The starting design is a 64-residue minibinder that lays its second helix against an OmpA family protein from Ralstonia insidiosa, possibly a single domain of it.

Target sequence: MEIVEAAPPSIDLDVPFAFNSARLESDARDVLDELGKALVSNELQNSRFAIEGHTDVRGSDRYNQRLSEERARMVVQFLEQRYRIPAKRLVVAGYGSSRLKNQAQPDAAENRRVVVRRLDD

Starting design: MTQKEKVERAKRAFIKYRKLYYKAKKEGDKKAAKKYYREVKTYIIGLKLLAPIEEIAELIKEFS

Predicted starting complex, target first:
């Protein structure tokens, strides 16, 4: 009777960016290397993923939408260049502050994240 | 390779590197422990992208 449609597998990553910027900080390399190695593994190498940028609520919706998209794009660029992941495997998305992880604390750091979500097929 | 087989392979790899990590820590081999810890984190990412969290949460609990 109870039919629950499973959400696509995903992971939230704290990817360090410079303040109000899409520039990756030096310590972002560690988490992105771990992601890149996972994405090229035998288990995942044939899968496609959305790379989703998310912000907290500070700033305008339009600014946050653009920033989150640029941040996702920089993550994809890192993965393509360092791990040679074909661009067709990685879909850029930016959601600004429209999908908070912690709605009770809209300014919380956990809202500023990159989500990697497996796409079907 | 089936989805189930992919998950099982990733679980085995996670378990392998977890054992290597703790062995390196016990032996005081800081360079090896750091290397193996990065592998552990890599396979945790992989498992989360392969399987529902419910299927893997107990396995990866100590690194959550």

The binder's I45 and L49 sit in a hydrophobic patch formed by the target's I11, L35, A38, L44, F49 and V116, with the binder's L50 alongside. The binder's R9, on the first helix, forms a salt bridge with target E43, and its K41 forms another with target E34.

All structures and binding effects here come from computer prediction, not laboratory measurement. Each variant alters the parent sequence, meaning the best design so far.

How does the L49Y and L50F variant stack up against the parent sequence on binding?

Prediction: Far behind it. In the parent, these second-helix leucines share target L44, and L49 also reaches F49 and V116. The variant has no reliable pose. The rings may be too bulky, though neither can be blamed alone.

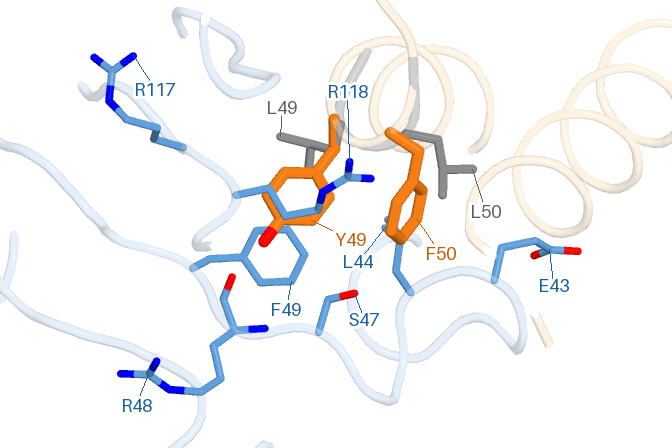
L49Y and L50F overlaid on the parent's pose near target L44, F49 and R118, with old side chains gray, new ones orange and target residues blue. In every panel, a dashed line is a polar contact in that particular model; the text goes by what most predictions agree on, which may be fewer bonds.

Does L50R improve binding, or is it a liability?

Prediction: It's a severe liability. Leucine rests against target E43 and L44, its backbone hydrogen-bonded to R118. With arginine, the binder cannot be placed with confidence. A long, positively charged side chain probably suits neither hydrophobic L44 nor positive R118.

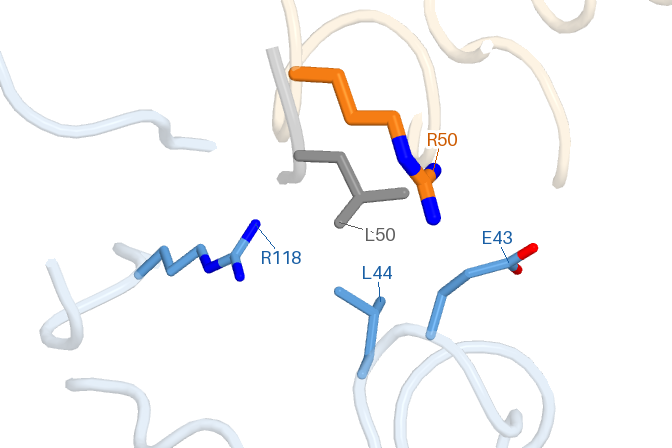
L50R with target E43, L44 and R118.

How do Q3Y and L50F alter the interaction between binder and target?

Prediction: It is greatly diminished. Binder Q3, on the first helix, only grazes target R118, whereas L50 is firmly in the interface. No dependable pose emerges. L50F is the likelier culprit, but this pair doesn't isolate it.

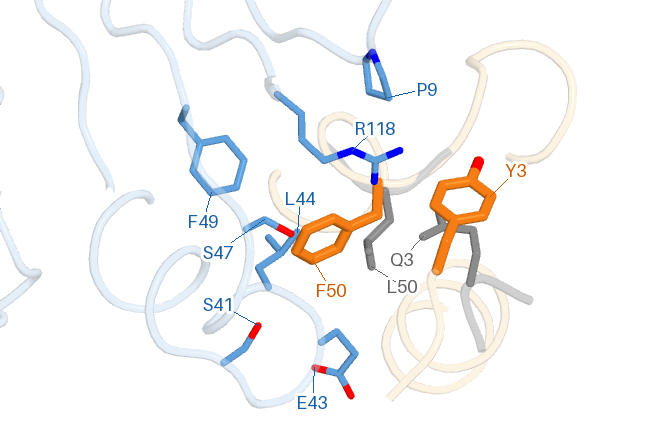
Q3Y and L50F overlaid on the parent's pose near target E43, L44 and R118.

Where does R38H stand against the parent sequence?

Prediction: Ahead of it. The second-helix arginine hardly meets target E34, while histidine hydrogen-bonds to it and lies against D30. A compact polar ring seems to fit this acidic stretch better than a long, flexible chain. R38H joins the parent sequence.

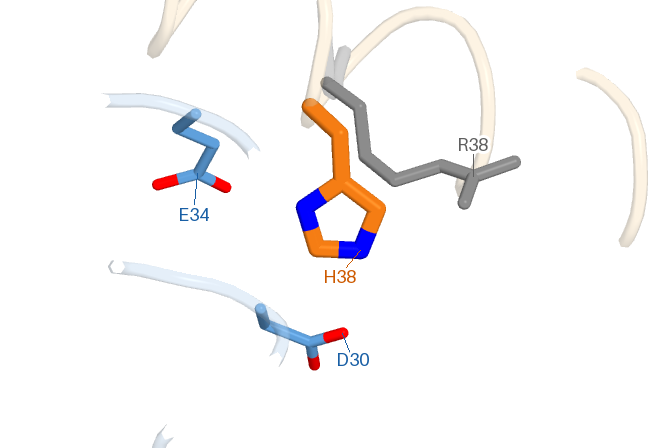
R38H with target D30 and E34.

Is I45K a help or a liability for binding?

Prediction: A major liability. Isoleucine nestles among target I11, L13, E34, L35 and A38, and lysine leaves no trustworthy pose. Burying a charge in this mostly hydrophobic site is probably costly, even with E34 nearby.

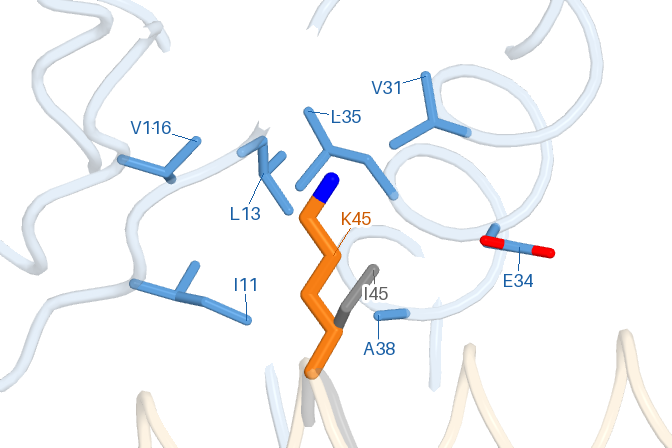
I45K overlaid on the parent's pose near target I11, L13, L35 and A38.

What does L50Y do to the interaction?

Prediction: It weakens it sharply. Tyrosine touches target E43 and L44 just as leucine does, so the contacts don't explain the drop. The larger ring may simply fit poorly.

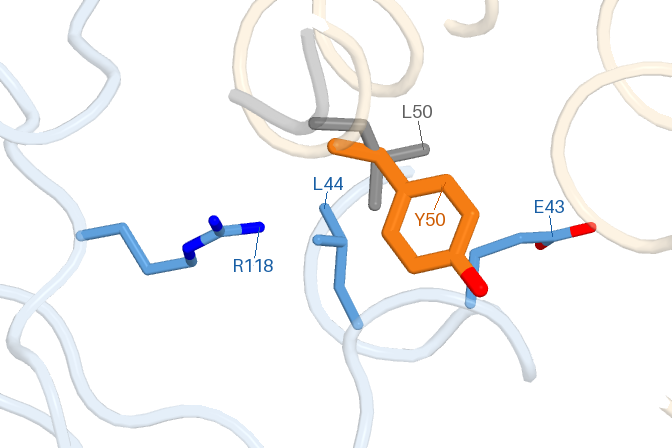
L50Y with target E43, L44 and R118.

How does R9K compare with the parent sequence?

Prediction: Roughly level. Lysine keeps the salt bridge to target E43 and also packs against that residue, suggesting that either positive side chain serves. The parent retains R9.

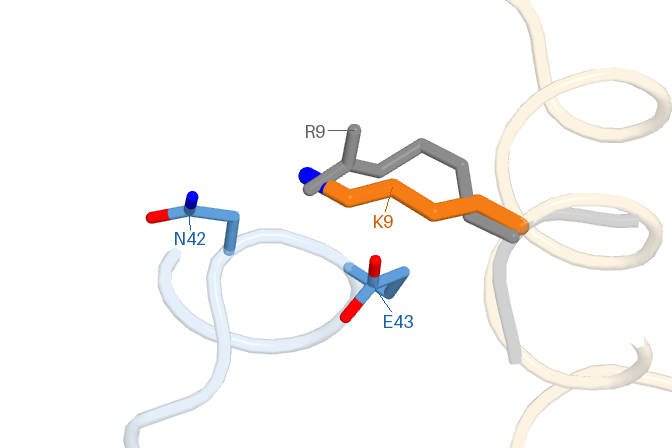
R9K with target N42 and E43.

Do R9H and I45R improve binding, or hurt it?

Prediction: They hurt it badly, and the pose becomes uncertain. Mostly neutral histidine is a poor substitute in the salt bridge to target E43, while arginine brings charge to the patch around target I11 and L35. The latter echoes I45K, although both changes may contribute.

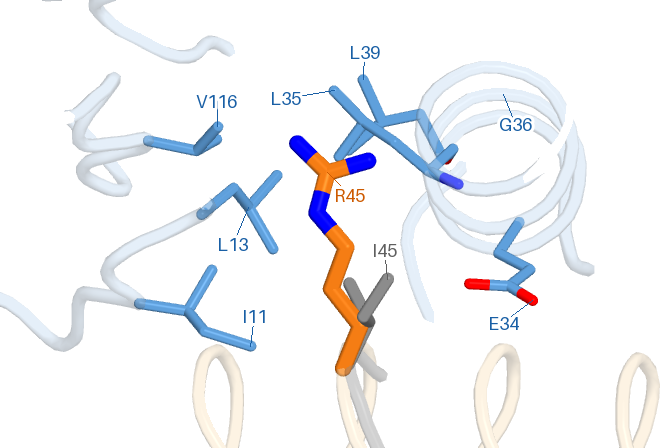
I45R overlaid on the parent's pose near target I11, L13, E34 and L35.

How does H38F affect the interaction?

Prediction: It is much diminished. Phenylalanine lies against target D33, E34 and K37, but gives up the D30 contact and cannot hydrogen-bond to E34. This charged surface apparently needs more than a ring.

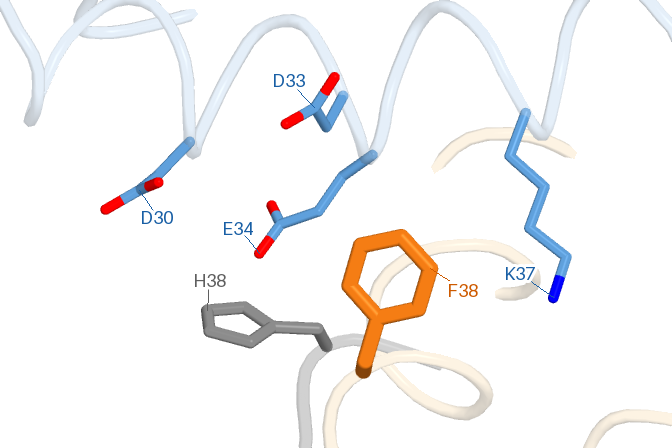
H38F with target D30, D33, E34 and K37.

How does the Y43W and G46A variant stack up?

Prediction: Ahead of the parent sequence. On the second helix, tyrosine makes no lasting target contact, but the broader tryptophan reaches target S41 and E43. Alanine, like glycine, only brushes target A38 and L44, though it may steady the helix. The credit can't be divided, and both changes are carried forward.

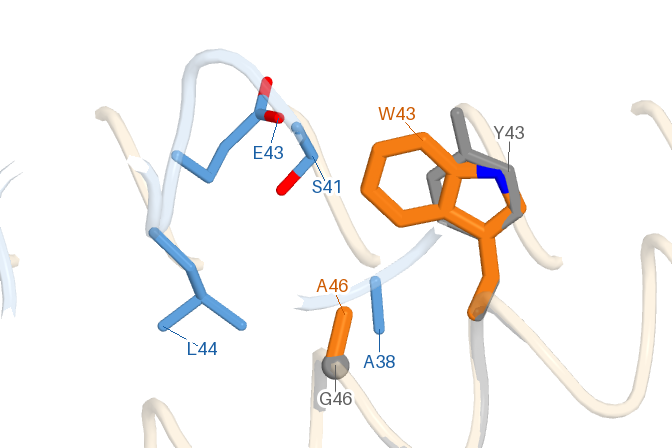
Y43W and G46A with target A38, S41, E43 and L44.

Does L49A help binding, or is it a liability?

Prediction: It's a liability. Alanine still touches target I11, L44 and F49 but no longer reaches S10 or V116. Binder I45 also loses target I11, and binder L50 its hydrogen bond to R118. A new hydrogen bond from binder T42 to the backbone of target E34 doesn't compensate, probably because the patch is underfilled.

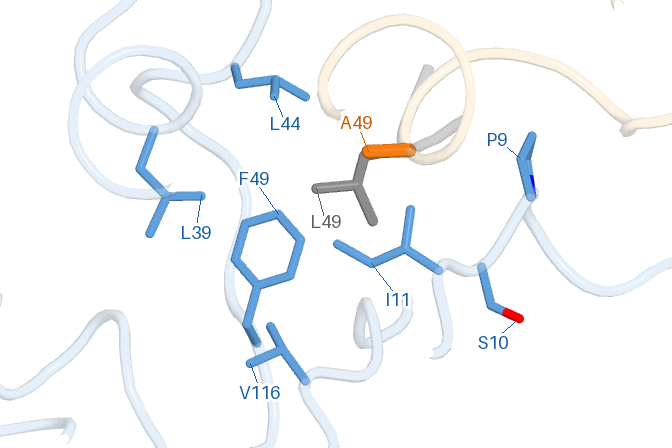
L49A with target I11, L44, F49 and V116.

How do H38Y and K41I alter the interaction?

Prediction: It is diminished. Tyrosine touches target E34 but lacks histidine's hydrogen bond and D30 contact. Isoleucine keeps lysine's packing on E34 while removing a positive charge beside it. Binder T42 gains a hydrogen bond to E34, yet the overall match to this acidic surface seems poorer.

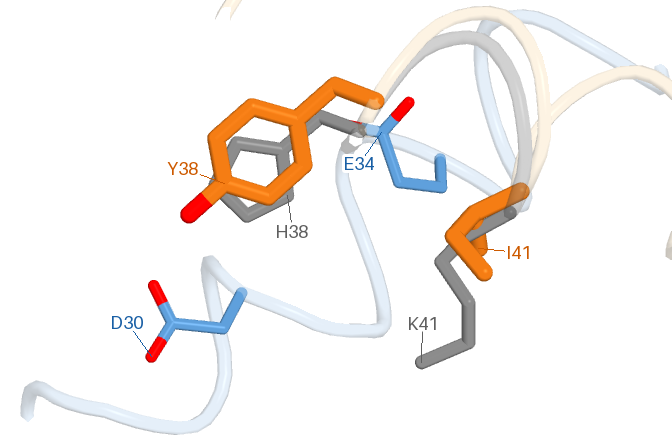
H38Y and K41I with target D30 and E34.

Where do M1D and L50Q leave the design relative to the parent sequence?

Prediction: Far behind. At the binder's N-terminus, aspartate loses methionine's contact with target N42. Glutamine stays against target E43 and L44, but the backbone hydrogen bond to R118 goes, while binder T42 gains one to the backbone of target E34. Both changes replace hydrophobic side chains with polar ones, and either could be responsible.

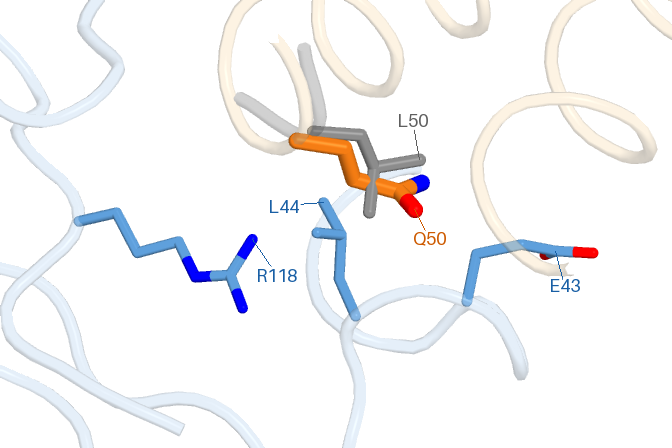
L50Q with target E43, L44 and R118.

Are I45L and L50M an improvement or a liability?

Prediction: A liability. Leucine keeps target I11, E34 and L35 but misses A38. Methionine keeps target E43 and L44 but not the backbone hydrogen bond to R118, and binder L49 loses target S10. Both changes stay hydrophobic, so shape appears to matter in at least one position.

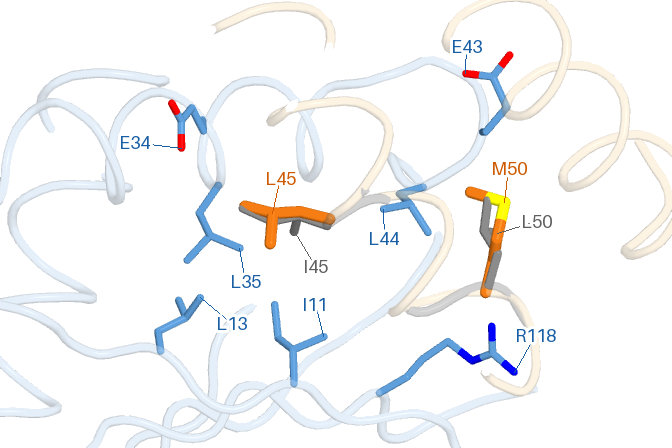
I45L and L50M with target I11, L35, L44 and R118.

What effect do E39I and A46E have on the interaction?

Prediction: It is greatly diminished, with no reliable pose. On the parent's second helix, E39 only skims target K37, and A46 skims target A38 and L44. Glutamate at 46 may force bulk and charge into a tight space, but E39I could contribute too.

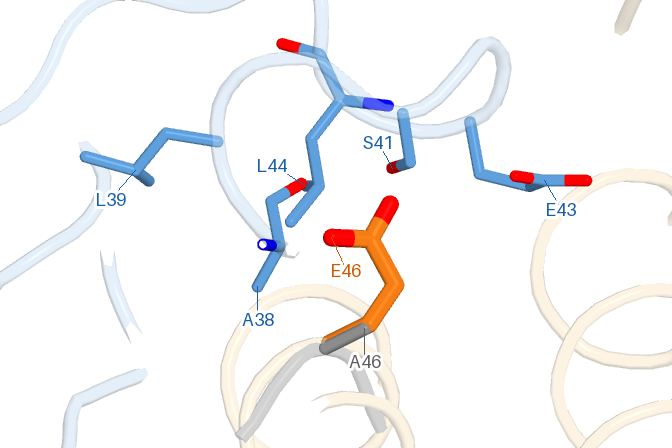
A46E overlaid on the parent's pose near target A38, E43 and L44.

How does the R9P and L49Y variant measure up?

Prediction: Far behind the parent sequence. Proline loses the salt bridge to target E43 and may distort the first helix. Tyrosine hydrogen-bonds to the backbone of target V116 but loses S10 and I11. Binder T42 gains a hydrogen bond, while binder M1, I45 and L50 lose contacts, suggesting a wider shift that either change could cause.

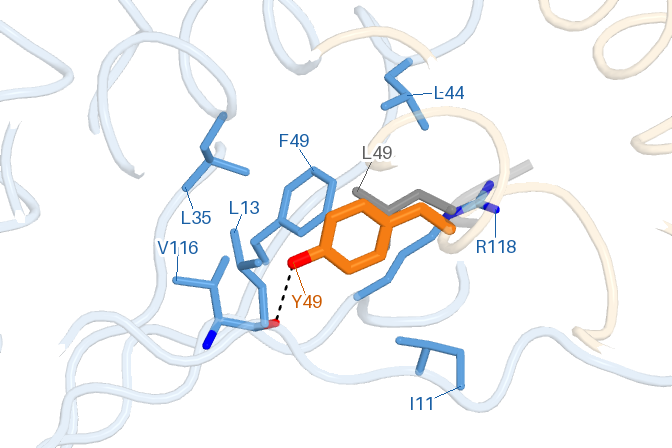
L49Y with target I11, L44, F49, V116 and R118.

Does L50N improve binding, or set it back?

Prediction: It sets it back. Asparagine hydrogen-bonds to target R118 and the backbone of E43, but gives up leucine's packing on E43 and L44. Binder K6 also ends up near the like-charged R118. The polar bonds apparently don't repay the lost packing.

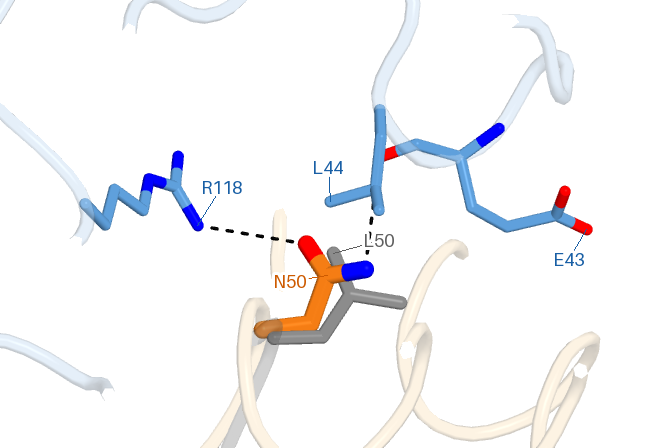
L50N with target E43, L44 and R118.

How does L50F by itself alter the interaction?

Prediction: It is strongly diminished. Phenylalanine keeps leucine's contacts, including the backbone hydrogen bond to target R118. Elsewhere, binder M1 loses target N42, and binder R9 its packing on target E43. The ring may nudge the binder out of position, though these small losses hardly explain so large a drop.

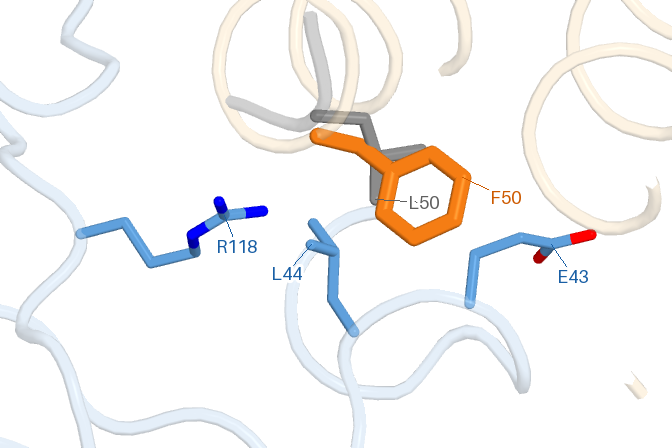
L50F with target E43, L44 and R118.

The best design overall carries R38H, Y43W and G46A. It has a confidently modelled interface and is predicted to bind far better than the starting design.

Final design: MTQKEKVERAKRAFIKYRKLYYKAKKEGDKKAAKKYYHEVKTWIIALKLLAPIEEIAELIKEFS

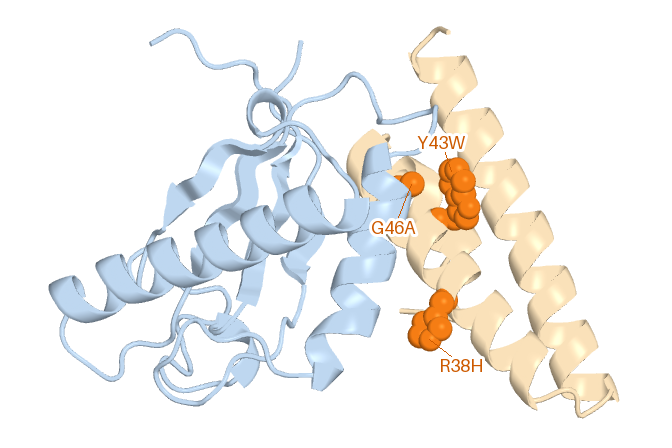
The final complex, with the target pale blue, the binder pale orange and side chains that differ from the start as orange spheres.

What does this target want from a binder?

The predictions favor a core of branched hydrophobic side chains on the binder's second helix: I45 against target I11, L35 and A38, L49 against target L44, F49 and V116, and L50 against target E43 and L44. Around that core they favor histidine at binder position 38, hydrogen-bonded to target E34, and arginine or lysine at position 9, paired with target E43. Tryptophan at 43 and alanine at 46 are favored as a pair.

They argue against charge at binder position 45, shrinking L49, phenylalanine at 38, and every replacement tried for L50, especially the aromatics and arginine. Tyrosine at 49 and glutamate at 46 also look risky, though each appears only alongside another change.